# Reading the interface of a minibinder and a head decoration protein

Target, a head decoration protein from Alphaproteobacteria, possibly a single domain of it: MADVYASNTPSLTSPAIDGEMVAPNDTQPLGQVSRAIYVGGAGTISAELASGTQVTFSAVPAGMILPLRLRKVNATGTTASGIVALW

Starting minibinder, 70 residues: SNPSEDEELKGNVTINMAKGPAEQMLPVIKDYIRQEGGKLDKEDRRLVERFLKQVPDSPGKEEIKKLINQ

Folding the sequences together gives this model.
């Protein structure tokens, strides 16, 4: 059965960079390792680098682009919102 | 063997962006470049440059500029 669900993914608002919305998840990695992330709402980001290193970014400002190769963004420990993976 | 350099980006690393975002990102960017064989590709360089435009001038920002231009 083909998936007939229409995508309702919100459009990325970044003016010069395409990306995909991240749903933080403790077990499911990103579909592709990021080149950067955009952070729409300020807070903390708990993530795993492509190398496997666990990192916590605290006090991340809203609207910032961070040049990070992330494999996963964890739900536990992440309070930032509007996270968009960029390639 | 117990190389101390592996501990800088091993295990759990905390990066507090309120303490100067360029300085806090510097070890991550150094590790990133090292893993790429000492050179970022064109798209990664462009994204680092975008990050640098968002942060205040600081010694860490100048160091990152040097790293990406080598």
């Amino acid at each position: 059965m083909a998936d007939v669900y229409a995508s309702n993914t919100p459009s990325l608002t970044s003016p010069a960079i395409d990306g995909e919305m991240v749903a933080p998840n403790d077990t499911q990695p990103l579909g592709q390792v990021s080149r950067a992330i955009y952070v729409g709402g300020a807070g903390t980001i708990s993530a795993e680098l492509a190398s496997g290193t666990q990192v916590t970014f605290s006090a991340v400002p809203a609207g910032m682009i961070l040049p990070l190769r992330l494999r996963k963004v964890n739900a536990t420990g992440t309070t930032a919102s509007g996270i968009v993976a960029l390639w | 063997s117990n190389p101390s350099e592996d501990e800088e980006l091993k295990g759990n690393v905390t990066i507090n962006m309120a303490k100067g975002p360029a300085e806090q990102m510097l070890p991550v960017i150094k590790d990133y470049i090292r893993q790429e064989g000492g050179k970022l590709d064109k798209e990664d360089r462009r994204l680092v440059e975008r990050f640098l435009k968002q942060v205040p001038d600081s010694p860490g920002k100048e160091e990152i500029k040097k790293l990406i231009n080598q």

The binder's strand pairs backbone to backbone with target Gln54, Thr56 and Ser58. Its second and third helices cover a hydrophobic stretch from target Met64 to Leu68 and bring acidic side chains to target Arg35 and Arg69.

All structures here are computed, and every verdict on binding is a prediction drawn from scoring a modeled interface, not a measurement. Each design alters the running best, initially the starting sequence, and is compared with it. Changes always refer to binder residues.

## The helices and the loop after the strand

What follows from Glu36Asp in the second helix and Phe51Leu in the third?

Prediction: The design ranks lower. The shorter Asp36 loses the salt bridge to target Arg69, and Leu51 keeps target Pro67 but loses Leu66. Binder Gln54 also gives up its hydrogen bond to target Ile65. Either change could be responsible.

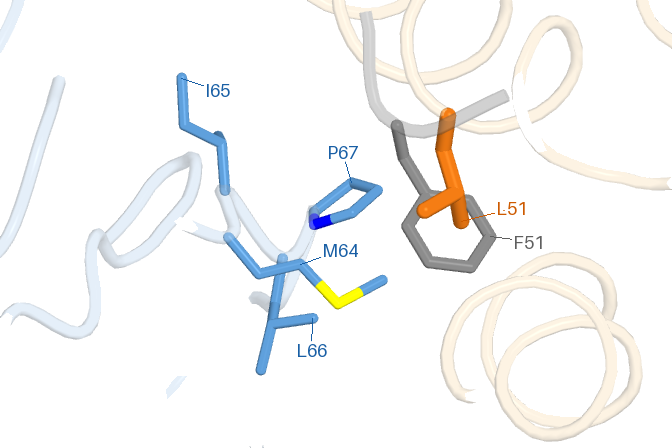
Phe51Leu beside target Leu66 and Pro67, with the old side chain gray, the new one orange and target residues blue. The close-ups each come from a single predicted structure, whose polar contacts are dashed; the description keeps to bonds found in a majority of the models.

How does Leu9Tyr in the first helix fare with Met17Leu in the loop?

Prediction: The rank is about the same, so the start remains the running best. Neither residue at position 9 contacts the target steadily. Leu17 keeps the backbone bond to target Ser58 and packing on Val60, while exchanging target Ala59 for Leu66.

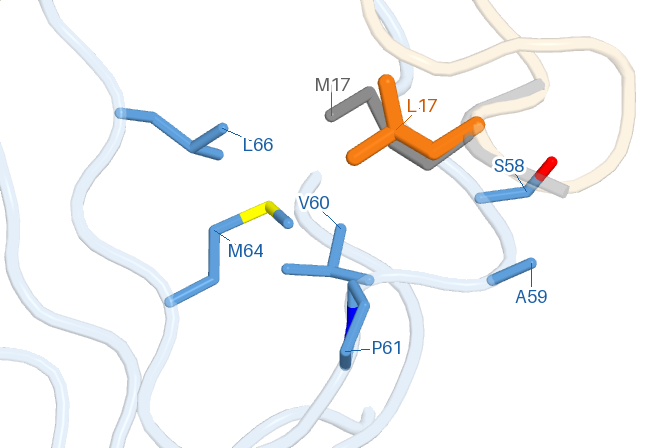
Met17Leu near target Ser58, Ala59, Val60 and Leu66.

What if Met17Leu comes with Leu47Tyr in the third helix?

Prediction: This pair is superior by the score and gives a new running best. Leu17 makes the same exchange as before. The larger Tyr47 retains target Arg35 and Ala36 and also reaches target Leu12 and Leu86. That wider packing may help, though tyrosine is not tested alone.

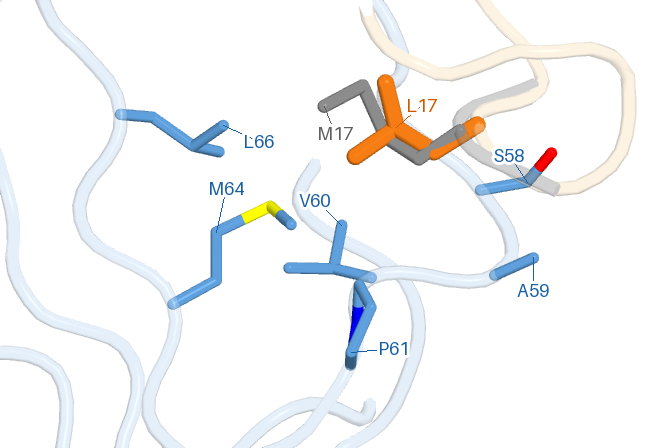
Met17Leu with target Ser58 to Pro61, Met64 and Leu66.

## The second helix and the paired strand

Does Asp31His, in the second helix, alter the ranking?

Prediction: The design is roughly level and is not kept. Asp31 only grazes target Leu49 and Ser51, whereas histidine hydrogen-bonds to Ser51. Such a bond may merely replace one with water.

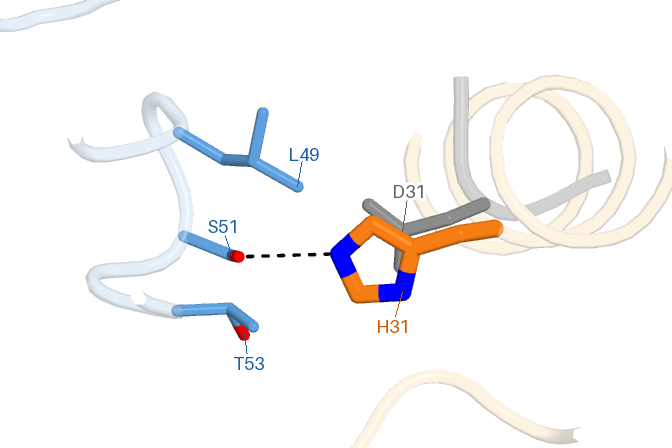
Asp31His beside target Leu49, Ser51 and Thr53.

Where does the strand change Ile15Leu place when paired with Asp31Thr?

Prediction: It ranks far lower, and the binder cannot be placed reliably on the target. In the running best, Ile15 packs against target Val55 and Phe57 and pairs with the backbone of target Thr56 and Ser58. Leucine lacks the beta branching that favors strands, a possible cause, but Thr31 may also contribute.

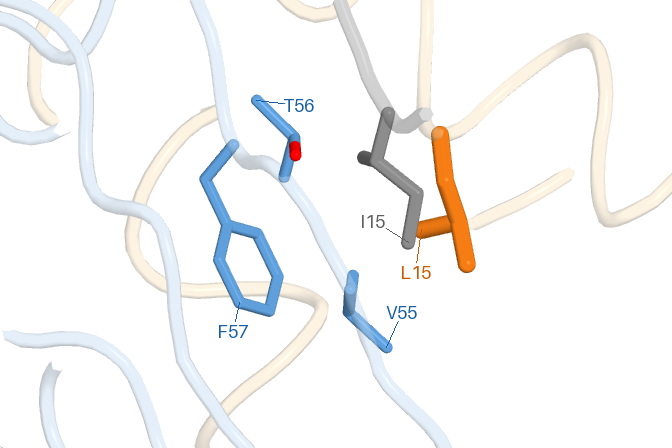
Ile15Leu overlaid on the earlier design's pose, with target Val55, Thr56 and Phe57.

## The helical face

What is the effect of Glu36Met together with Tyr47Leu?

Prediction: The score hardly moves, and neither change is kept. Met36 lies against target Arg69 without a salt bridge. Leu47 holds target Arg35 and Ala36 and trades target Leu12 and Leu86 for Ile17. The changes might offset each other, or both might matter little.

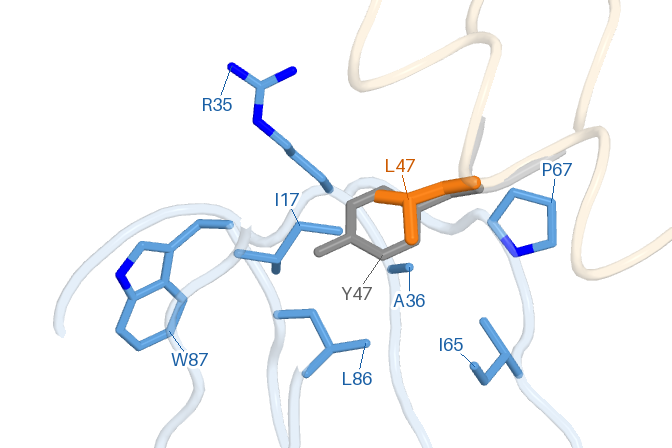
Tyr47Leu among target Ile17, Arg35, Ala36 and Leu86.

How does Arg50Met, in the third helix, compare?

Prediction: It is comparable by the score, so Arg50 stays. Packing shifts from target Leu12 to Ile65, apparently an even trade between hydrophobic neighbors.

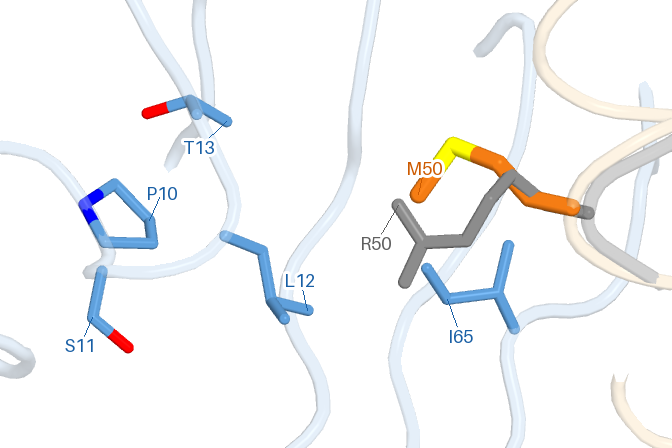
Arg50Met near target Leu12 and Ile65.

## Around target Ser58, Ser51 and Arg69

What comes of Asn16Asp in the strand combined with Glu36Asn?

Prediction: The design ranks higher and becomes the running best. Asp16 hydrogen-bonds to target Ser58, which asparagine only brushes, and a carboxylate is a good acceptor for such a bond. Asn36 touches target Arg69 without the salt bridge, while binder Tyr32 gains packing on target Arg35. The credit cannot be divided between the changes.

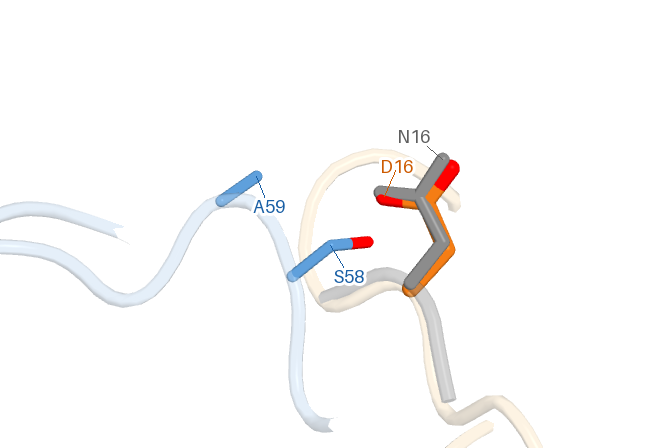
Asn16Asp beside target Ser58 and Ala59.

How does the strand respond to Ile15Tyr?

Prediction: The result is far inferior by the score. Tyr15 keeps the backbone pairing and touches target Val55 and Phe57. Elsewhere, binder Tyr32 loses packing on target Leu68 and a hydrogen bond to Arg69, and binder Tyr47 loses one to target Trp87. The bulky ring may shift how the helices sit.

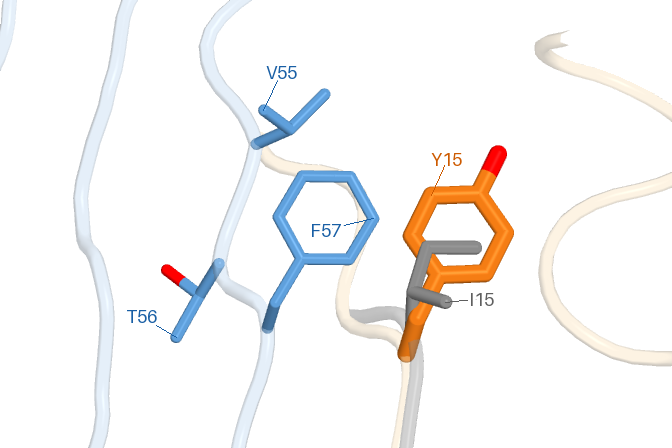
Ile15Tyr against target Val55, Thr56 and Phe57.

What does Asp31His do in the present running best?

Prediction: Again the rank is essentially unchanged, and Asp31 stays. The hydrogen bond to target Ser51 reappears, and binder Val28 meets target Phe57, with no evident benefit.

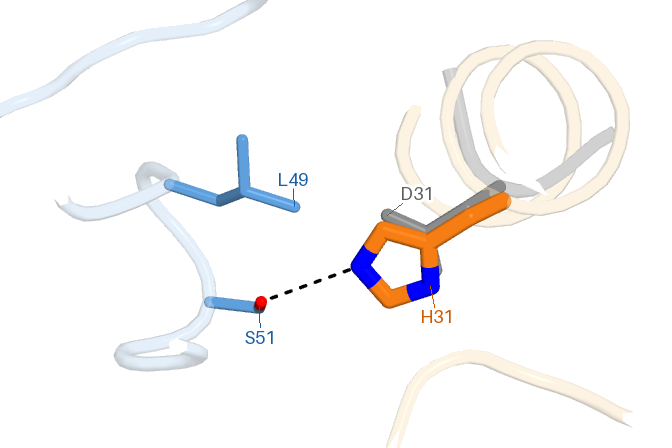
Asp31His next to target Leu49 and Ser51.

Where does Asn36Ala leave the design?

Prediction: Alanine is superior by the score and is carried forward. It only skims target Arg69, against which asparagine packs, so the contacts do not explain the gain. Alanine's strong preference for helices is one possible reason.

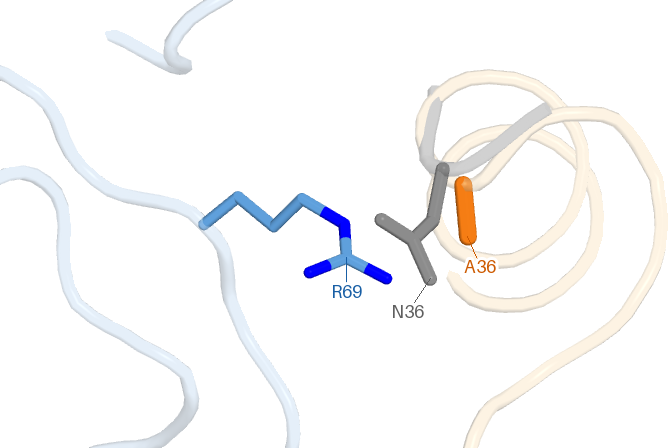
Asn36Ala beside target Arg69.

## The loop and the third helix

What happens with Ala18Pro in the loop and Gln54Val in the third helix?

Prediction: The design ranks far lower, with no dependable bound arrangement. Valine cannot make the side-chain hydrogen bond from binder Gln54 to the backbone of target Ile65. Ala18 has little target contact, but proline could distort the loop beside the paired strand. Either or both may matter.

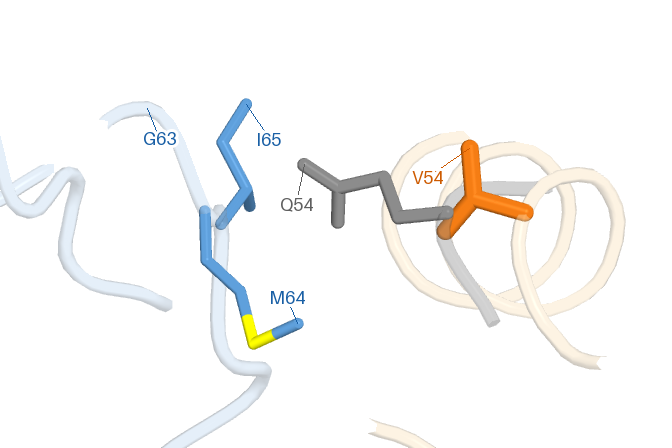
Gln54Val overlaid on the earlier design's pose, with target Gly63, Met64 and Ile65.

How does Tyr47Lys rank?

Prediction: Lysine ranks lower. It keeps target Arg35 and Ala36 and exchanges target Leu86 for Trp87, bonding to that residue's backbone. Binder Asp16 and Tyr32 lose hydrogen bonds to target Ser58 and Arg69, respectively. A positive charge may be unwelcome so near target Arg35.

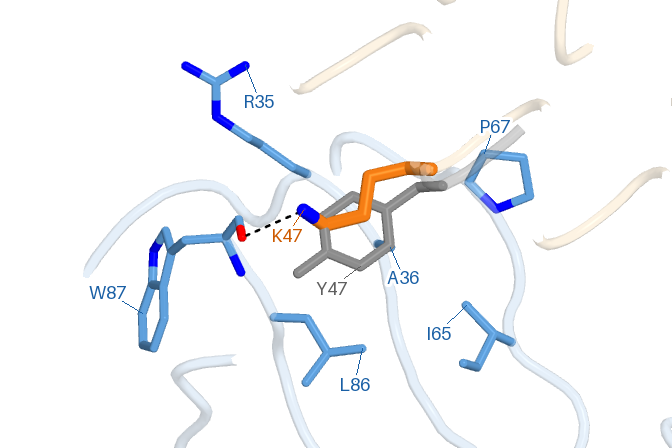
Tyr47Lys among target Arg35, Ala36, Leu86 and Trp87.

And Tyr47Arg together with Glu43Asp?

Prediction: By the score, this design is inferior. Arg47 puts a like charge close to target Arg35 and loses target Ala36 and Leu86, while the shorter Asp43 no longer reaches that arginine. Repulsion would fit the lysine result, although it is not isolated here.

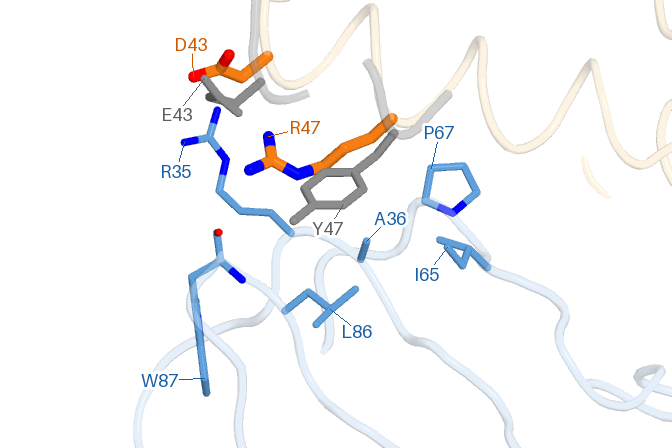
Tyr47Arg and Glu43Asp near target Arg35, Ala36 and Leu86.

## The strand and its neighbors

What results from Val13Thr in the strand and Val28Ser in the second helix?

Prediction: The pair ranks lower. Thr13 keeps its backbone bond to target Thr56, but pairing with target Gln54 passes from binder positions 11 and 13 to Asn12. Binder Leu9 and Asp16 also lose hydrogen bonds, suggesting a disturbed strand. Ser28, like valine, has only glancing target contact, though it could affect the binder's fold.

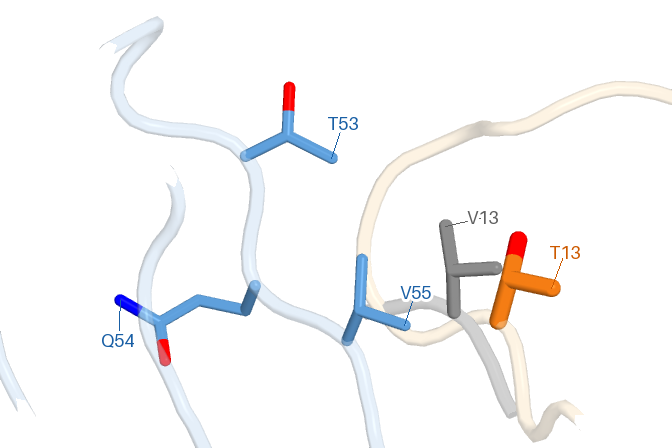
Val13Thr alongside target Thr53, Gln54 and Val55.

How do two aromatic changes, Leu17Phe and Gln54Tyr, fare?

Prediction: Together they are far inferior by the score. Phe17 spreads beyond target Val60 to Phe57, Ala59, Pro61, Met64 and Leu66. Tyr54, however, loses the bond to target Ile65 and scarcely reaches target Met64. That loss, crowding by Phe17, or both could account for the drop.

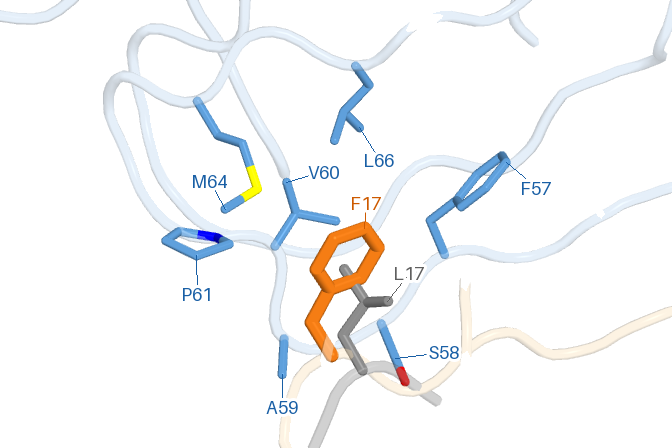
Leu17Phe among target Phe57, Val60, Pro61, Met64 and Leu66.

What about two histidines, Asp16His and Arg50His?

Prediction: This design ranks lower. His16 still hydrogen-bonds to target Ser58, and His50 gains packing on target Ile65, so the local contacts offer little explanation. Farther away, binder Tyr32 loses its hydrogen bond to target Arg69.

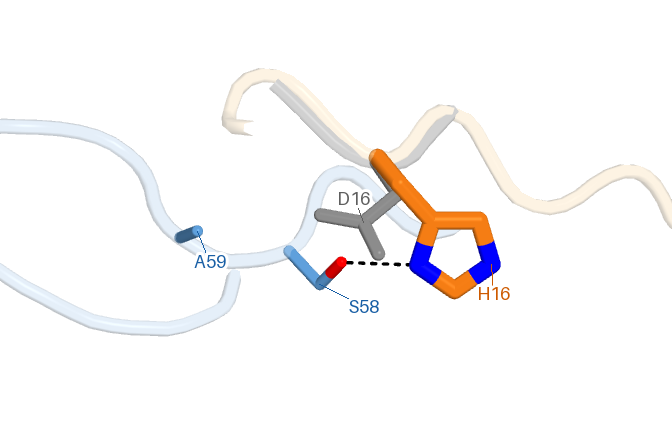
Asp16His beside target Ser58 and Ala59.

## The whole interface

The overall best carries Asn16Asp, Met17Leu, Glu36Ala and Leu47Tyr. It ranks far higher than the start, and its interface is predicted with confidence.

Its sequence: SNPSEDEELKGNVTIDLAKGPAEQMLPVIKDYIRQAGGKLDKEDRRYVERFLKQVPDSPGKEEIKKLINQ

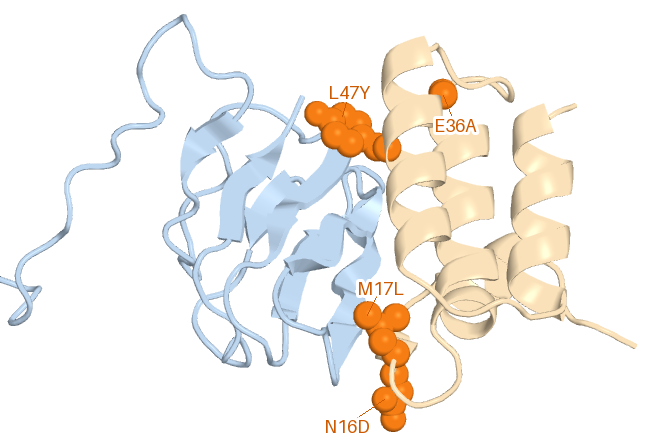
The final complex, with the target pale blue, the binder pale orange and side chains that differ from the start as orange spheres.

The predictions favor a binder that pairs with target Gln54, Thr56 and Ser58 through the backbones of its own Gly11, Val13, Ile15 and Leu17. Compact, beta-branched hydrophobic residues appear to suit positions 13 and 15, with aspartate at 16 bonding to target Ser58 and leucine at 17 resting on target Val60.

On the helices, binder Met25, Ile29, Tyr32, Val48 and Phe51 supply hydrophobic cover around target Pro67, and binder Gln54 offers an amide to the backbone of target Ile65. Binder Asp41 and Asp44 form salt bridges with target Arg35, and Asp44 also reaches target Arg69. Position 36 seems to need no such bridge and does well with alanine, while position 47 favors an uncharged packing residue such as tyrosine.

The predictions disfavor tyrosine at binder position 15 and positive charge at 47. Replacing binder Gln54 also looks risky, although that evidence comes only from paired changes. New contacts at positions 31 and 50 leave predicted binding about the same, so added contact alone is no reason to keep a change.